Designing a minibinder against a DUF1902 domain-containing protein

A loop methionine lies in the middle of this site, among leucines and isoleucines and close to an acidic helix. The target is a DUF1902 domain-containing protein from Alphaproteobacteria, possibly just one domain of it, and the binder is a helical protein of 73 residues. All structures and binding effects here are computed, not measured.

Target sequence: MQKSFYVRALWDDDVKRWYSESDIHGLAIETDTLDEFEEVLFDVAADLIIANHFSKDDIASMPLRELMPAIVWERPREKAA

Starting binder: MSLSKEELKSLIKEAFGEEEAEEKVKILEEKYGPGGWVRLFNEIASHFKEQAGDESFAKFLAKPFVKLVLAKQ

Co-folded model of the target and the binder:
């Protein structure tokens, strides 16, 4: 059973920072720039997914191809006005 | 999608640091053979390419790939 997760960076216009919206439990990112956001995301996402979304039994019994998490990260580029 | 062994080693070094990366690569080679783990990674990455729409997702895959292989021991 392959798990799929999403991550979005949302802009908070009051404080002028990017913050995370995600179904990865424990993920909380807030940064000044998208480059910083993406760097933190790459650093922590795998650890949080493995810690919070997998059991040891599933890891031991399932083929690696089915275990590998799908992380859907769509870096903001252009917004509708 | 096809990353070279050296590109994959570089991603592992970025994720774990150079010293731990050498140990992680040795374990991968012992478990799947020197070319086997590279082929396995690239098969998985090709599956995910259609989900991400580009190749930046490879950074997301290297860390969980290594951690899950080690966890299955």
């Amino acid at each position: 059973m392959q798990k799929s997760f999403y991550v979005r960076a949302l802009w908070d216009d009051d404080v002028k920072r990017w913050y995370s919206e995600s179904d990865i439990h424990g993920l909380a990112i807030e940064t000044d720039t998208l480059d910083e956001f993406e760097e933190v995301l790459f650093d922590v996402a795998a650890d949080l997914i493995i810690a919070n979304h997998f059991s040891k039994d599933d890891i031991a019994s399932m083929p690696l191809r089915e275990l590998m998490p799908a992380i859907v990260w769509e870096r903001p580029r252009e917004k509708a006005a | 999608m096809s990353l070279s062994k050296e590109e994959l080693k570089s991603l592992i070094k970025e994720a774990f640091g150079e010293e731990e990366a050498e140990e992680k690569v040795k374990i991968l080679e012992e478990k799947y053979g020197p070319g086997g783990w590279v082929r396995l990674f690239n098969e998985i990455a090709s599956h995910f390419k259609e989900q991400a729409g580009d190749e930046s997702f490879a950074k997301f895959l290297a860390k969980p790939f290594v951690k899950l292989v080690l966890a299955k021991q």

The methionine is target M68. Every replacement is made in the binder, and each variant is compared with its parent, the best design up to that point.

Variant 1. I44->D + L68->W + K72->I. I44, in helix 3, rests against target L64, R65 and M68. In helix 4, L68 touches target I50, L64, L67 and M68, while K72 hydrogen-bonds to the backbone of target I59 and M62. The predicted binding outlook is strongly negative, and the parent stays. The variant has no reliably modelled placement. A charge against a nonpolar patch, an oversized ring and lost hydrogen bonds are all plausible causes that cannot be separated here.

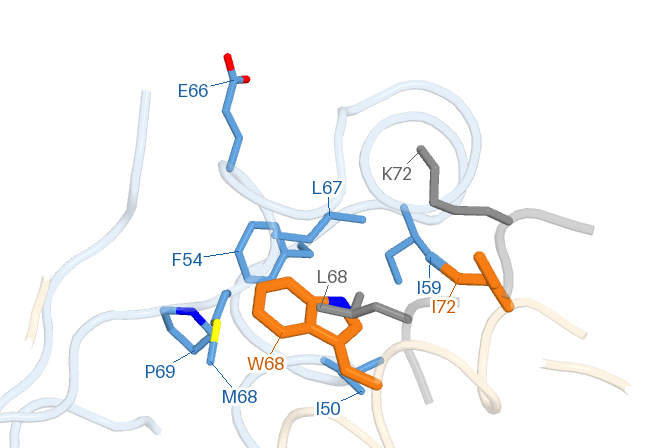
L68->W and K72->I near target I50, I59, L67 and M68, with old side chains in gray, new ones in orange and target residues in blue. The close-ups each come from a single predicted structure, whose polar contacts are dashed; some don't hold up in repeat predictions, and the text doesn't count them.

Variant 2. F60->Y. This helix 4 ring contacts target L41, F42, I71 and W73. What the replacement does, by prediction, is leave binding about as it was, so it is not kept. Tyrosine retains only the contact with target F42. Its hydroxyl finds no partner in this pose, and the contacts do not explain why the narrower footprint costs so little.

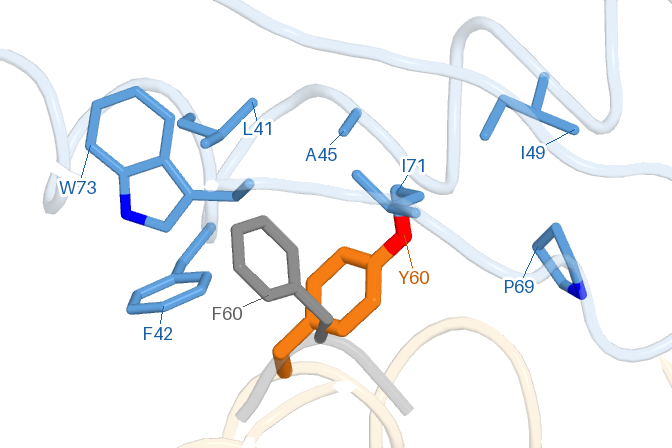
F60->Y among target L41, F42, I71 and W73.

Variant 3. F60->Y + F65->L + L68->A. Besides the ring at 60, this alters F65 and L68, helix 4 residues that both cover target L64 and M68. The computed binding call is much weakened relative to the parent, which stands. The complex cannot be modelled with confidence. Since F60->Y alone is about neutral, suspicion falls on the two smaller side chains, which probably leave the nonpolar patch poorly covered.

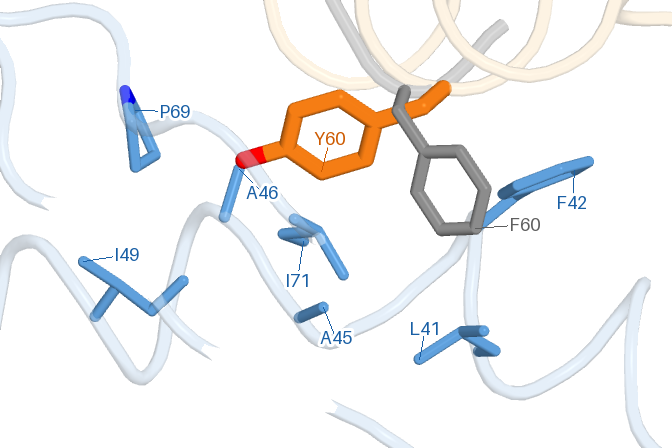
F60->Y beside target F42, A45, I49 and I71.

Variant 4. K67->N. This helix 4 lysine lays its chain along target I50 and forms a salt bridge with target D47. What follows for predicted binding is impairment, and the lysine stays. The variant's position on the target is uncertain. Asparagine is short, polar and uncharged, so it likely supplies neither the nonpolar cover nor the ion pair.

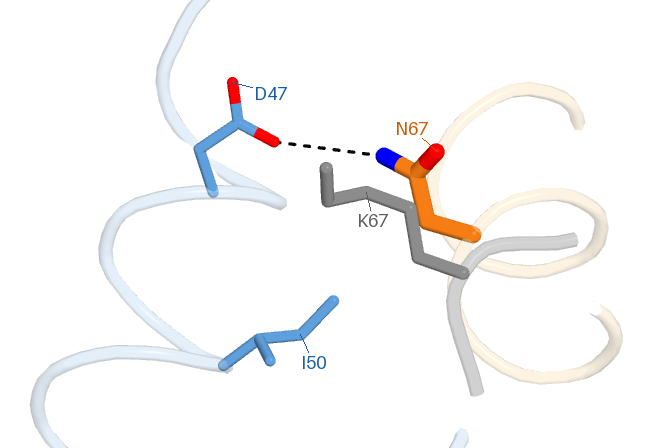
K67->N next to target D47 and I50.

Variant 5. E43->P. E43 sits in helix 3 and has no lasting contact with the target. The modelled outlook for binding is sharply negative, and the replacement is dropped. No dependable pose emerges. Proline lacks the backbone NH that a helix needs, so it may distort helix 3 right beside I44, which does touch the target.

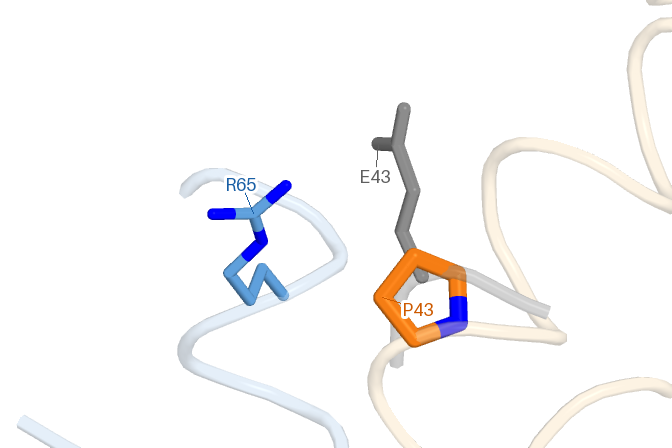
E43->P near target R65.

Variant 6. E43->I + F65->L + K72->N. E43 has no regular partner, F65 lies against target L64 and M68, and K72 reaches the backbone of target I59 and M62. Together these replacements are expected to reduce binding greatly, so the parent is unchanged. The model settles on no clear placement. Leucine may cover less than the ring, and asparagine may be too short to reach the loop, but neither is tested alone.

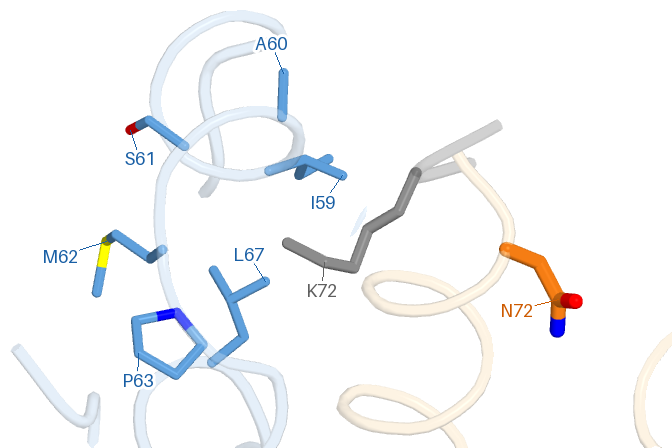
K72->N near target I59, M62 and P63, with the variant laid onto the parent's pose.

Variant 7. E30->K + H47->D + K67->I. E30, in helix 2, makes no regular target contact. H47, in helix 3, hydrogen-bonds to target Q2, and K67 meets target D47 and I50. The predicted call is essentially unchanged from the parent, and nothing carries forward. K30 stays unengaged, while binder D47 pairs with target R65. I67 keeps target I50 but gives up the salt bridge, and binder V69 gains contact with target L64. The gains and losses may simply cancel.

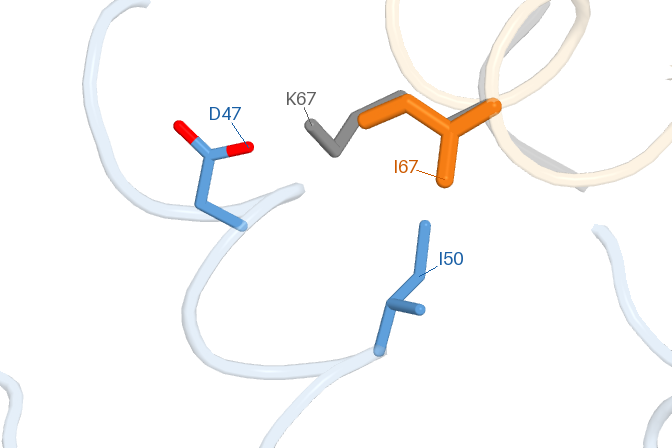
K67->I beside target D47 and I50.

Variant 8. S56->R + P64->A + K72->Q. All lie in helix 4. S56 has no consistent partner, P64 touches target A46 and P69, and K72 bonds to the backbone of target I59 and M62. The computed consequence is enhanced binding, and this variant becomes the parent. R56 lies along target E38, E39 and F42, forming a salt bridge with E38 and a hydrogen bond to the backbone of D35, although it also nears the like charge of target R75. A64 touches target M68, and Q72 preserves the backbone bonds.

The surrounding contacts shift too. Binder F57 meets target F42, binder Q51 bonds to the backbone of target I71, and binder D54 approaches target E38. Binder F60 leaves target L41 and W73, and binder F48 leaves target Q2. Arginine suits the acidic surface and alanine should make a more regular helix than proline, but the credit belongs to the set.

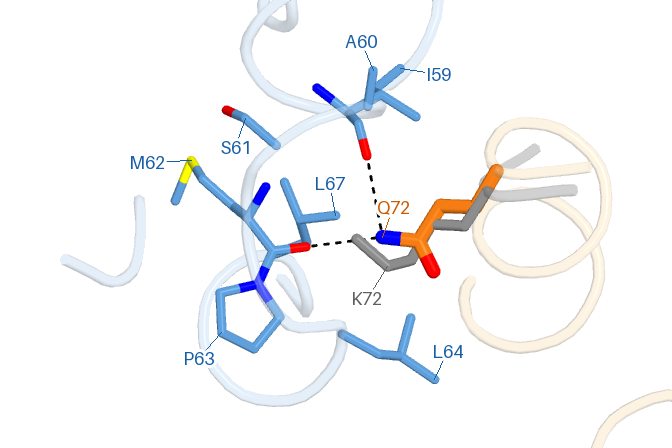
K72->Q beside target I59, M62 and P63.

Variant 9. K67->I. The lysine still spans target D47 and I50, with a salt bridge to D47. The predicted binding outlook is positive, and I67 is carried forward. Isoleucine fits against target A46, D47 and I50. Binder F60 and A64 gain contact with target P69, and binder L61 with target M68. Nonpolar packing appears to be worth more here than the ion pair, which also fits the setback with asparagine. In variant 7, the other replacements or the different parent may have hidden this benefit.

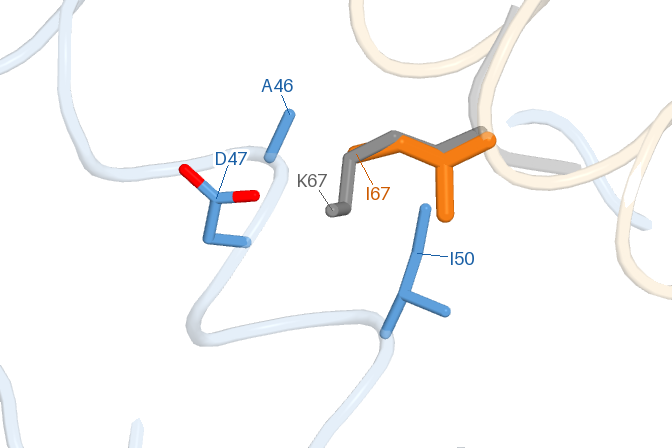
K67->I against target A46, D47 and I50.

Variant 10. K59->S + L68->G + A71->S. Along helix 4, K59 now forms a salt bridge with target D43, L68 nestles among target I50, F54, L64, L67 and M68, and A71 grazes target I59. What these replacements do in the model is reduce binding severely, and they are discarded. No trustworthy pose is found. Glycine removes a central side chain and tends to loosen helices, making it the leading suspect, though the serines may contribute.

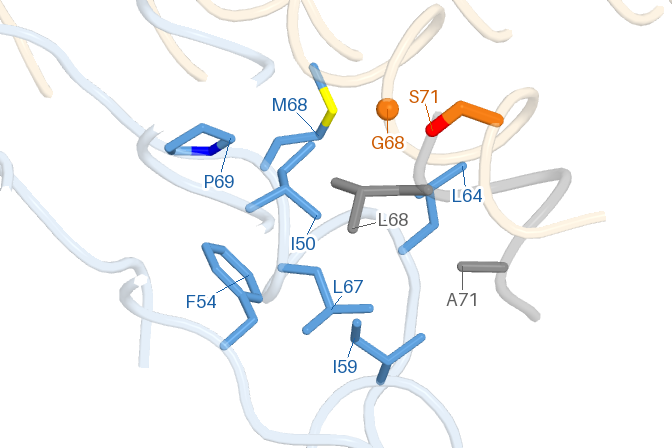
L68->G and A71->S near target I50, F54, I59 and L64, with the variant superimposed on the parent's pose.

Variant 11. Q51->E + I67->R + L68->Y. Loop residue Q51 brushes target I71 and W73, I67 covers target A46, D47 and I50, and L68 occupies the nonpolar cluster. The computed call is greatly weakened binding, so the parent holds. E51 has no stable partner, and R67 forms a salt bridge with target D47 but leaves A46 and I50. Y68 keeps most of the leucine's neighbours and bonds to the backbone of target L67.

Binder F60 loses target A46 and I49, and the salt bridge to target D43 passes from binder K59 to K63. The new polar bonds apparently fail to repay the disturbed packing.

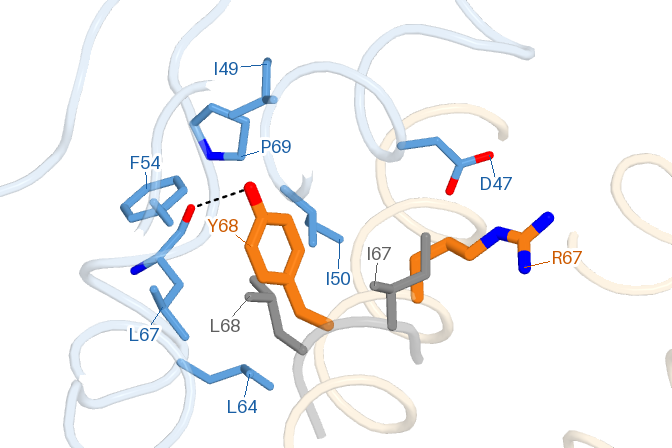
L68->Y and I67->R among target D47, I50, L64 and L67.

Variant 12. K59->A. The lysine's contribution is its salt bridge with target D43. The expected result for binding is no net effect, and K59 is retained. Alanine does not reach the target, and binder L61 slips away from target M68. The ion pair seems dispensable, perhaps because water competes well for charges at the edge of an interface.

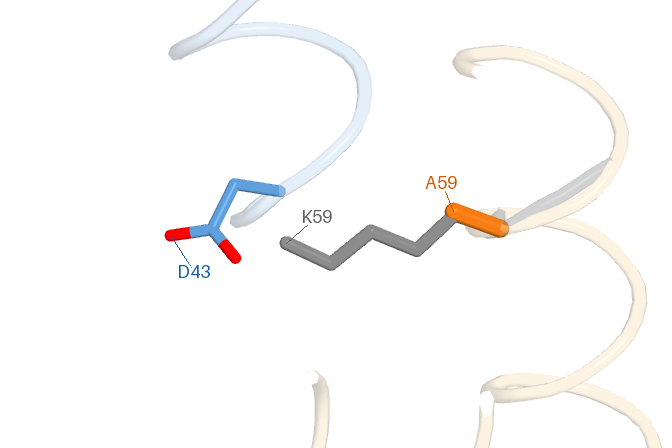
K59->A opposite target D43.

Variant 13. L61->H + A64->E + L68->Y. These helix 4 residues all touch target M68, with A64 also meeting target P69 and L68 the wider nonpolar cluster. The predicted outlook is very unfavorable, and the parent remains. The binder cannot be placed with any certainty. Crowding polar groups around a methionine probably costs both fit and hydration, although no single replacement can be blamed.

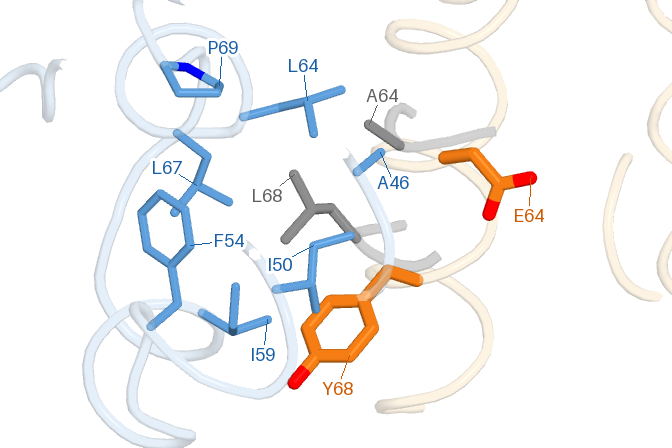
L68->Y and A64->E near target A46, I50, L64 and P69.

Variant 14. F60->Y. In the present parent, the ring sits among target F42, A45, A46, I49, P69 and I71. The replacement is predicted to boost binding, and it joins the parent. Y60 keeps target F42, A45, A46 and I71 and hydrogen-bonds to the backbone of target P69, while binder A64 loses its contact with that proline. The same replacement is neutral in variant 2. The ring has since changed neighbours, which likely puts a backbone partner within reach of the hydroxyl.

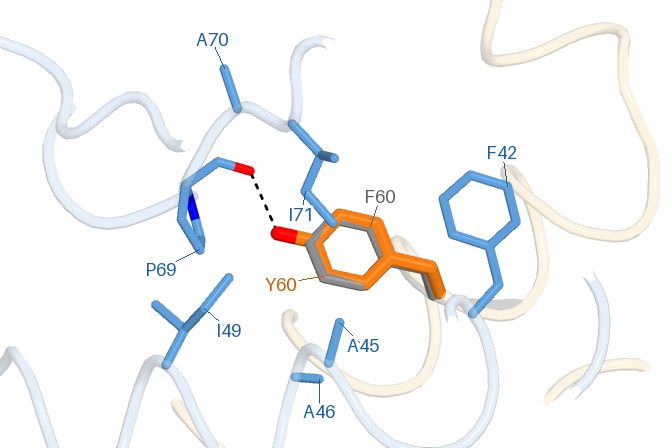
F60->Y among target F42, A45, A46, P69 and I71.

Variant 15. E43->R + K59->Q + V69->I. E43 now forms a salt bridge with target R65, K59 pairs with target D43, and V69, in helix 4, touches target L64. The modelled call is far weaker binding than the parent's, and none of these is kept. The docking arrangement is unresolved. Because K59->A is tolerated, losing that lysine is an unlikely explanation. Repulsion between binder R43 and target R65 is more plausible, and the extra bulk at 69 may add to it.

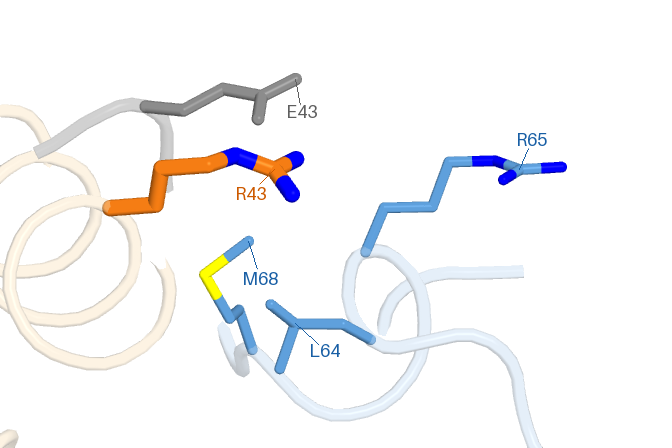
E43->R near target L64, R65 and M68.

Variant 16. F57->R. This helix 4 ring leans against target F42. What follows in the prediction is a large impairment of binding, so F57 stays. No convincing complex forms in the model. With only one replacement, the position clearly matters. Arginine probably makes a poor substitute for the aromatic contact and may also unsettle the binder's own packing.

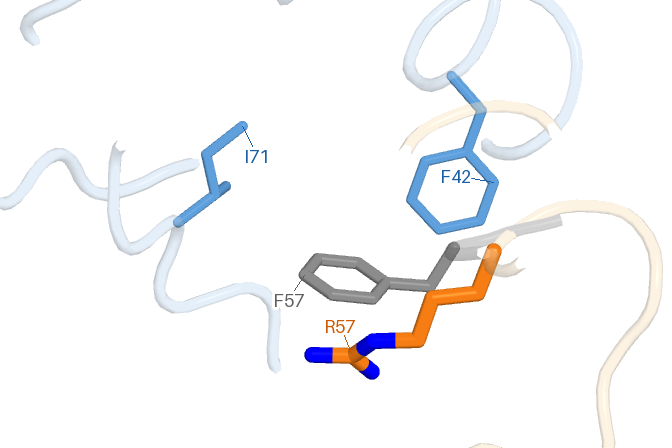
F57->R beside target F42 and I71.

Variant 17. M1->S + Q51->R + D54->N. All are loop residues. M1 makes no regular contact, Q51 bonds to the backbone of target I71, and D54 sits close to the like charge of target E38. The computed binding outlook is positive, and all three carry forward. S1 and R51 have no persistent target partner, N54 hydrogen-bonds to target E38, and binder I67 no longer touches target D47. Turning repulsion into a hydrogen bond is the likeliest source of the gain, though D54->N is not isolated.

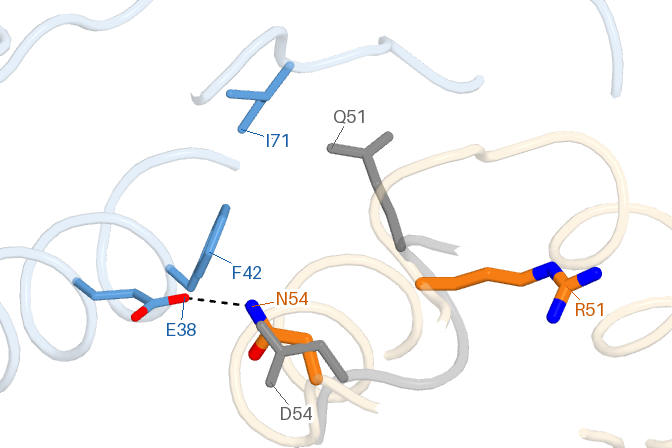
D54->N and Q51->R near target E38, F42 and I71.

Variant 17 is the best design overall, with a confidently modelled interface and predicted binding far better than the starting binder's. It carries M1->S + Q51->R + D54->N + S56->R + F60->Y + P64->A + K67->I + K72->Q.

Final binder: SSLSKEELKSLIKEAFGEEEAEEKVKILEEKYGPGGWVRLFNEIASHFKERAGNERFAKYLAKAFVILVLAQQ

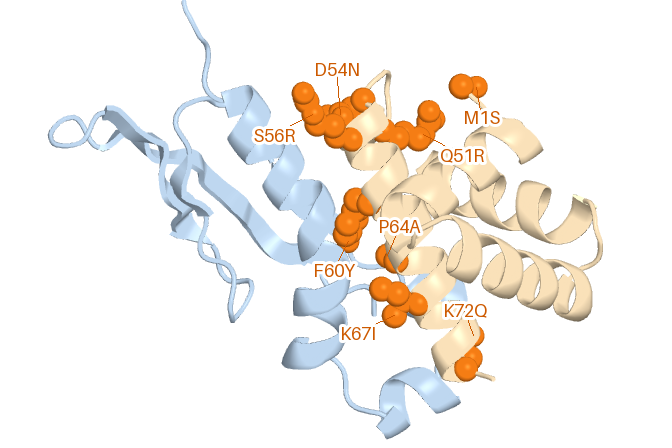
The whole final complex, with the target in pale blue, the binder in pale orange and side chains that differ from the start as orange spheres.

The predictions favor a nonpolar face over target I50, L64, L67 and M68. Binder L68 is at its centre, supported by I44, F48, F65, V69, a small A64 and an isoleucine at 67. Every variant that alters L68 or F65 fares much worse, though always with other replacements present. Target F42 is best met by aromatic rings: phenylalanine at binder 57, and tyrosine at 60 when its hydroxyl can reach the backbone of target P69.

Around this core, the models favor polar partners matched to the target. Binder R56 and a neutral N54 face target E38, binder K63 pairs with target D47, and binder E43 with target R65. Binder 72 carries a long hydrogen-bond donor for the backbone of target I59 and M62, while the charge at binder 59 appears optional. The predictions argue against proline at 43, arginine at 57 and asparagine at 67. Less directly, they also discourage like charges facing each other, polar groups crowded against target M68, and giving up nonpolar packing for a salt bridge.